# Fitting a nanobody to Gp157, substitution by substitution

A phenylalanine on a strand of Gp157 offers a binder two kinds of grip: an aromatic ring to lean against and a backbone open to hydrogen bonding. The nanobody followed here began right beside it. All structures and binding effects described were computed, and none was measured.

Target sequence: MIDVKLIRLITGEEIIAEVVDWSNGILTIQNALVVIPQQGQVGFAPWATVIDPDVPEIGLDMKHVIYSVAVAPQVIEQYSKLFGGPDIITPNKQLIL

Starting nanobody: EVQLVESGGGLVQAGDSLRLSCTASGRTSSILLVAWFRQAPGKEREFVSVIRWKGGNTDYADSVRGRFSISADSAKNTVYLQMNSLKPEDTAVYYCAVASFLNFFGVESEDDYDHWGQGTQVTVSS

Structure prediction before any mutation:
């Protein structure tokens, strides 16, 4: 299961991204989507679009992160379809078993 | 700014196979979804299949599940629709579409897609 967070930056932007690591004051992420408000819904677009595909990770200095919080399971499921491949395990279904 | 070119359409017999191609050019670095839709004469355009460009996850309309297969070759910026066991009801103009912006995570509506190709005709005779 990939670790997906909603991250608010000091710029005011909110991004949803996979967290690969956080240590030494750096939050390392990949596959970031900027969250865009949409008339009662939310939209998503790529945040960092021209980075080297062979070096997909971005280190965020945590001094520029206002918060990093969990996202709803259905958002994690849909995010994982976009980047994490075809097999998505629903956390609530695992807990029932 | 994204250009989409479909190819591979044609006339085939029921039971035959056909492979459609959709090649993207221009500003392709922001593509999140690539989908196929189709429109039969006198009908509304309907969802056929989608592939998530980066992760490769796919979905299919129930009417084609098990017969059609969507795949991608990212080196060529090309998406394929392999259509097997074709039926006369598969006769339609097939359109390729891309999304670089997601309305939540919708994939099956025409409104979920930003750019469309010109379409390629598939005709399946009995």

Numbering runs sequentially along each chain and follows no antibody scheme.

That phenylalanine is target F44. The binder's CDR3 loop met it with L102 and F105, while F101 lay against target I36, Q38 and G43. In CDR1, L32 rested on target P46, and CDR2 covered the end of a target helix at K81, L82 and F83. Each variant was built on the best design so far, the reference, and its substitutions were kept only if it outranked that design.

## G55S and F105S

Together, G55S and F105S appeared to improve predicted binding. In CDR2, serine kept glycine's backbone hydrogen bond to target L82, added bonds to the backbone of K81 and L82, and nestled against L82, F83 and G85. A small hydroxyl suits a helix end, where backbone carbonyls lack partners.

In CDR3, position 105 gave up target F44, V75, Q78 and Y79. Binder F104 partly took over, leaving target V42 for F44 and Q78, while binder N103 gained contact with Q41 and L102 lost its packing against F44. Neither substitution can be credited alone, and both were carried forward.

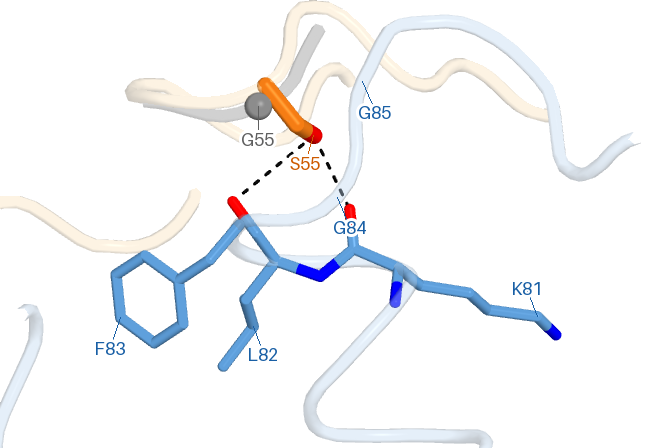
G55S beside target K81 to G85, with the old side chain gray, the new one orange and target residues blue. In every panel, a dashed line is a polar contact in that particular model; some don't hold up in repeat predictions, and the text doesn't count them.

## N57M and N103S

Introducing N57M and N103S lowered the predicted affinity. In CDR2, methionine lay against target K81 just as asparagine had. In CDR3, N103 had hydrogen-bonded to target Q41, which the shorter serine only grazed, and binder S55 lost its packing against L82. The looser fit may explain the drop.

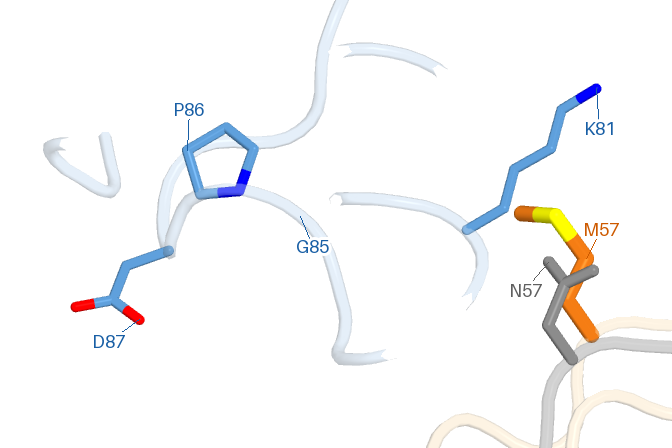
N57M with target K81, G85, P86 and D87.

## L32Y and F101N

Where L32Y and F101N were made, modelled affinity fell sharply. Tyrosine kept target P46 and also reached target L33 and F83. Asparagine at 101, however, abandoned target I36, Q38 and G43, and the binder shifted, with L102 leaving target L82 and N103 leaving Q41. A small polar group probably could not replace the broad ring.

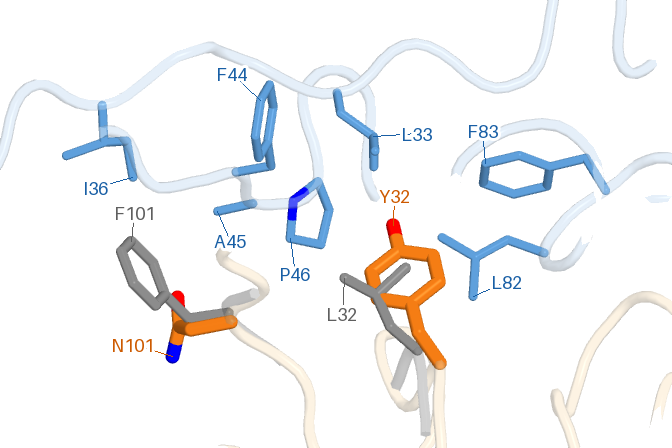
L32Y and F101N among target L33, I36, F44, P46 and F83.

## L102Y and F104W

The effect of L102Y with F104W was to reduce computed binding. Tyrosine retained leucine's contacts, added packing against target F44 and Q78, and hydrogen-bonded to Q78. Tryptophan held target F44 and V75 but let go of Q78 and L82, and binder N103 lost its bond to Q41. The enlarged rings may have competed for one patch.

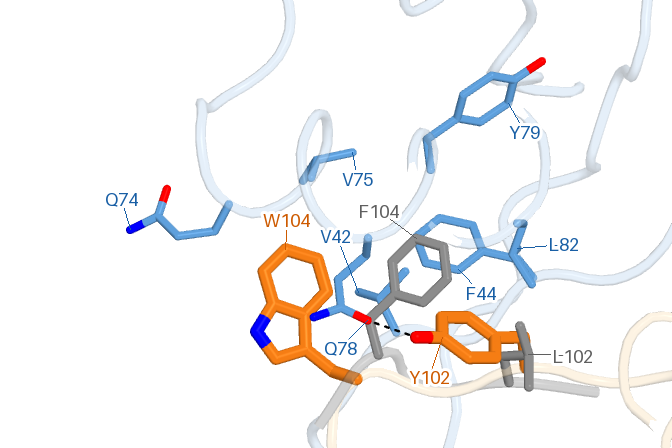
L102Y and F104W near target F44, V75, Q78 and L82.

## L32K and N57S

The outcome of L32K with N57S was a large predicted loss of binding. The original residues had touched target P46 and K81, respectively, but this variant could not be placed reliably, so its contacts are unknown. Charged lysine is plausibly a poor partner for proline's nonpolar ring.

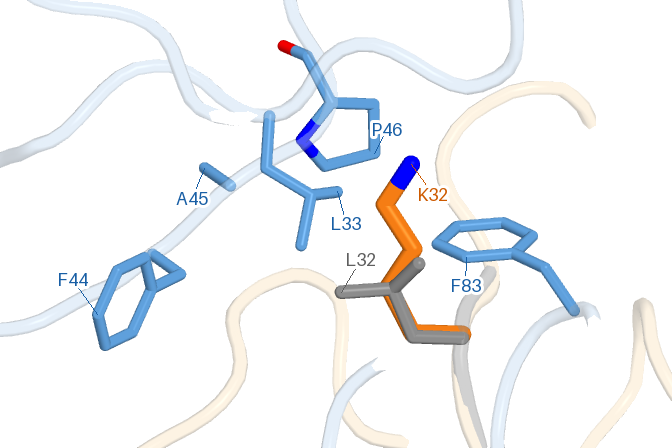
L32K laid onto the reference's pose, near target L33, F44, P46 and F83.

## R52F and G56V

R52F with G56V appeared to impair predicted binding severely. Phenylalanine removed a positive charge from beside target K81 and still touched K81 and L82. Glycine had brushed target P86, whereas valine found no lasting partner.

Nearby, binder S55 lost packing against target L82 and G85, and N57 traded its K81 packing for bonds to the K81 and D87 backbone. Binder F101 gained target F44. Valine may have strained CDR2, or arginine may have been more useful than its charge suggested.

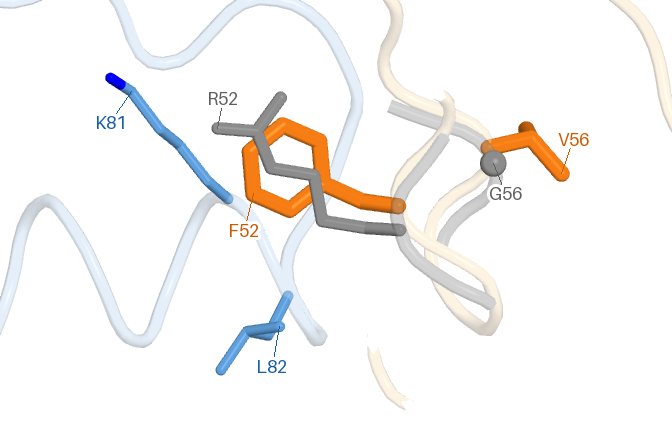
R52F and G56V with target K81 and L82.

## L32I and S55A

Introducing L32I and S55A greatly lowered the expected affinity, and no trustworthy pose emerged. Alanine lacks the hydroxyl that had bonded to the backbone of target K81 and L82, while isoleucine changes the shape presented to P46. Either could have been responsible.

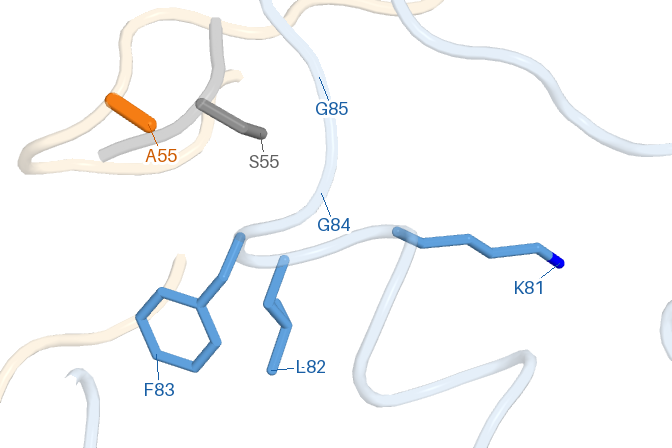
S55A beside target K81 to G85.

## G56M and N57Y

With G56M and N57Y in CDR2, predicted affinity slipped. Methionine lost glycine's faint touch on target P86, and tyrosine met K81 as asparagine had. The extra bulk bought no new partners, though the contacts do not really explain the decline.

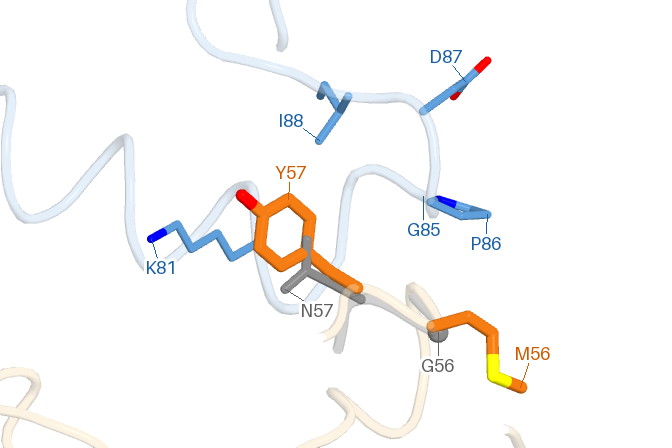
G56M and N57Y near target K81 and G85 to I88.

## L33F and N57T

The binder's L33F and N57T variant strongly reduced modelled binding. In CDR1, either side chain at 33 only skimmed target L82, while threonine swapped packing against K81 for a bond to its backbone. Binder L102 gained target F44, but N103 lost Q41 and F104 lost L82, suggesting an indirect cost in CDR3.

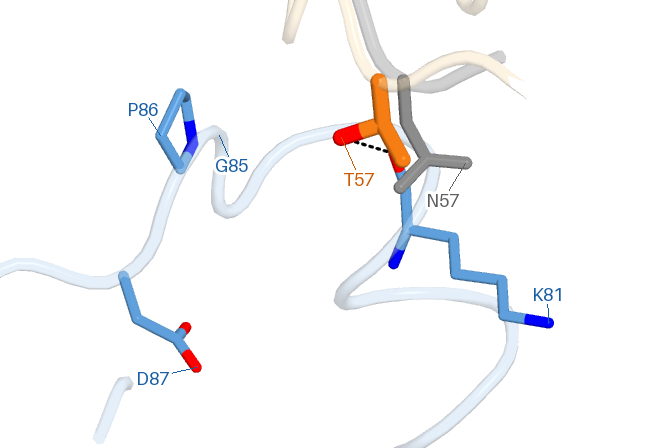
N57T with target K81, G85, P86 and D87.

## L32Q and N103Q

The result of L32Q with N103Q was a large loss of computed binding. The pose was too uncertain to read. Glutamine made the partner of target P46 polar and lengthened the amide that had bonded to Q41, so both fits may have suffered.

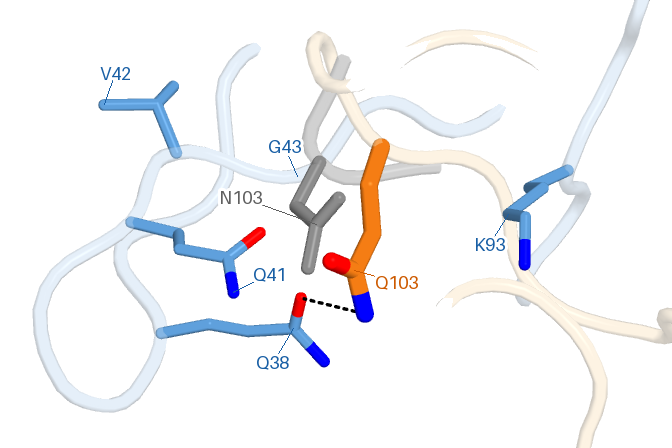
N103Q with target Q38, Q41, V42 and G43.

## S55N and T58W

S55N with T58W appeared to weaken predicted binding greatly. Asparagine bonded to the backbone of target K81, L82 and now G84, but lost serine's main-chain bond to L82 and its contact with G85. Position 58 had no stable target partner before or after.

Binder N57 switched from packing against target K81 to bonding its backbone, N103 lost its bond to Q41, and F104 left L82. Close backbone approach may matter more here than extra side-chain bonding.

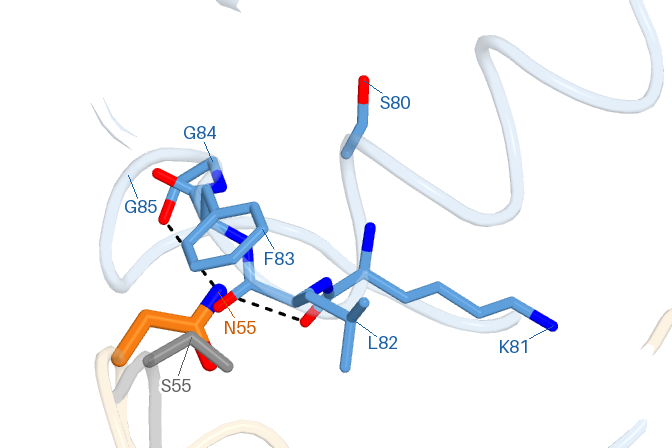
S55N beside target S80 to G85.

## N103S and F104W

Putting N103S and F104W into CDR3 lowered the modelled affinity. Serine lost target Q41. Tryptophan kept target F44 and V75 and gained Q74 and a backbone bond to V42, but surrendered Q78 and L82. The binder shifted, and its S55 no longer pressed against L82. Both tryptophan variants left Q78 and L82, hinting that phenylalanine fits better.

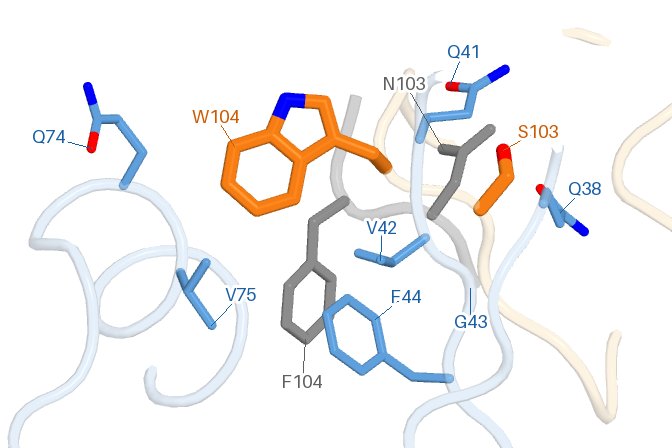
N103S and F104W among target Q41, V42, F44, Q74 and V75.

## S30D and L32V

Where S30D and L32V were made in CDR1, predicted affinity dropped steeply. Aspartate, like serine, hardly reached target P46 and T49. Valine kept target P46 and added L82, while binder N103 lost packing against Q41. These modest changes do not account for so large a loss.

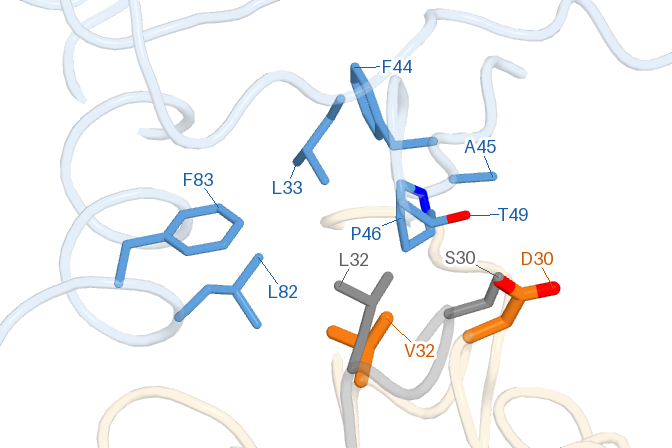
S30D and L32V near target P46, T49 and L82.

## S30L and R52I

Relative to the reference, S30L with R52I cut computed binding sharply and gave no dependable pose. Serine had sat at the fringe by target P46 and T49, and arginine had lain against K81 and L82. Short, branched isoleucine may have lacked the reach, although a cost from S30L cannot be excluded.

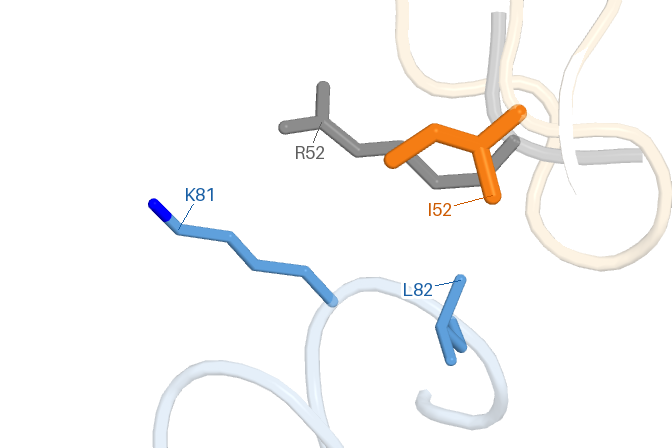
R52I with target K81 and L82.

## S30R and L102V

The outcome of S30R with L102V was a gain in predicted binding. Arginine settled against target T49, which serine had scarcely reached. Valine kept the backbone bond to target F44 and packed against that residue instead of L82. Binder L32 gained target L33, though N103 lost its hydrogen bond to Q41.

Longer reach at the rim or a more compact fit at F44 could explain the gain. Both substitutions entered the new reference.

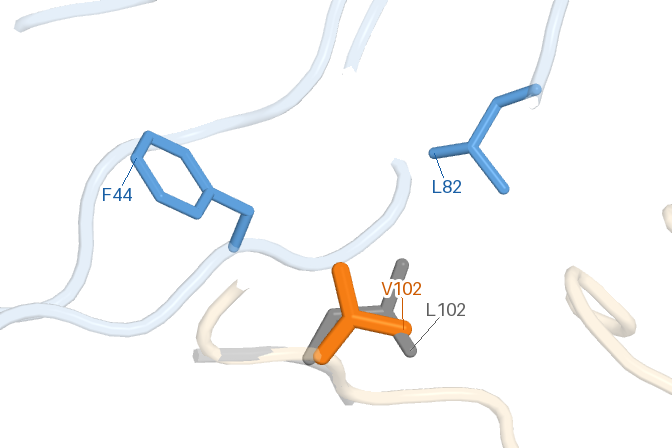
L102V with target F44 and L82.

## S29V and S55V

S29V with S55V appeared to damage predicted binding badly, and the binder's placement was uncertain. In CDR1, S29 had only brushed target T49 and V50. The likelier cause was position 55, where valine has no hydroxyl for the backbone of target K81 and L82.

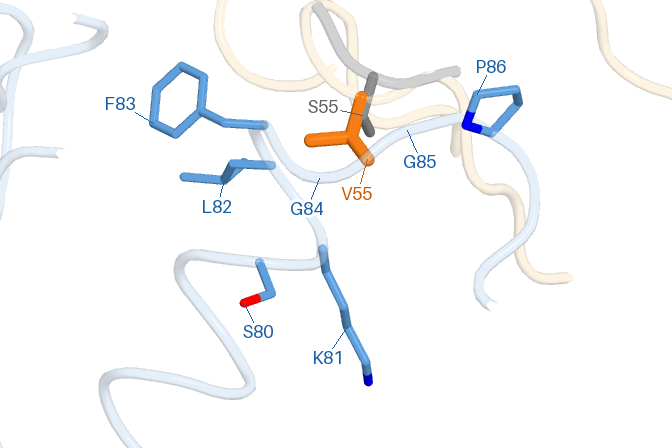
S55V laid onto the reference's pose, beside target S80 to P86.

## L32K and N57S on the updated reference

Introducing L32K and N57S again lowered the expected affinity greatly, with no reliable pose. Binder L32 had been touching target L33 as well as P46, and N57 had rested on K81. As before, a charge on that nonpolar patch is a plausible cause.

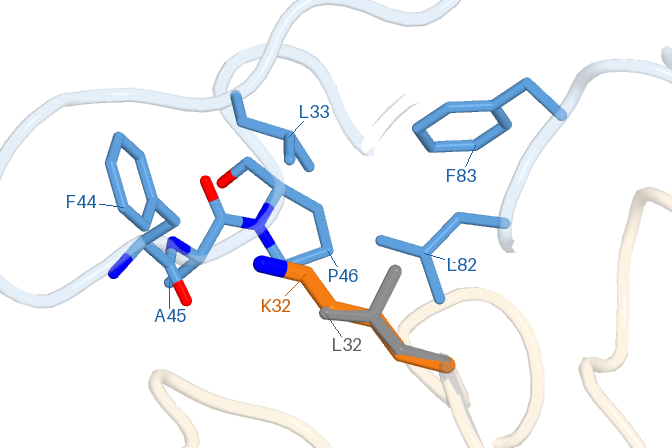
L32K laid onto the reference's pose, near target L33, P46, L82 and F83.

## The final design

The best design carried S30R, G55S, L102V and F105S. It was predicted to bind far better than the starting nanobody, with moderate confidence in its modelled interface.

Final sequence: EVQLVESGGGLVQAGDSLRLSCTASGRTSRILLVAWFRQAPGKEREFVSVIRWKSGNTDYADSVRGRFSISADSAKNTVYLQMNSLKPEDTAVYYCAVASFVNFSGVESEDDYDHWGQGTQVTVSS

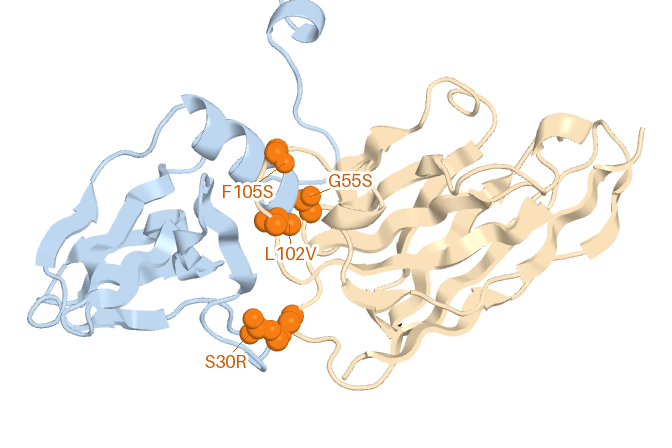
The final complex, with Gp157 pale blue, the binder pale orange and side chains that differ from the start as orange spheres.

## What Gp157 wants from a binder

Substitutions always came in pairs, so preferences at single positions are inferences. Around target F44, the predictions favored a nonpolar CDR3: compact V102 holding the backbone bond, F101 covering target I36, Q38 and G43, and F104 spanning target I16, F44, V75, Q78 and L82. Between them, binder N103 offered an amide to target Q41.

At the helix end, they favored binder S55, small and able to bond to the target backbone, supported by R52 and N57 against target K81 and by K54 against target F83 and N31. In CDR1, they favored leucine at 32 on target L33 and P46, with a long arginine at 30 reaching T49.

The predictions argue against replacing binder L32 or S55, even conservatively, making 52 hydrophobic or removing the ring at 101, since all of these accompanied large losses. Tryptophan at 104, bulk at 56 and replacements for N57 or N103 also appeared only in variants predicted to bind less well.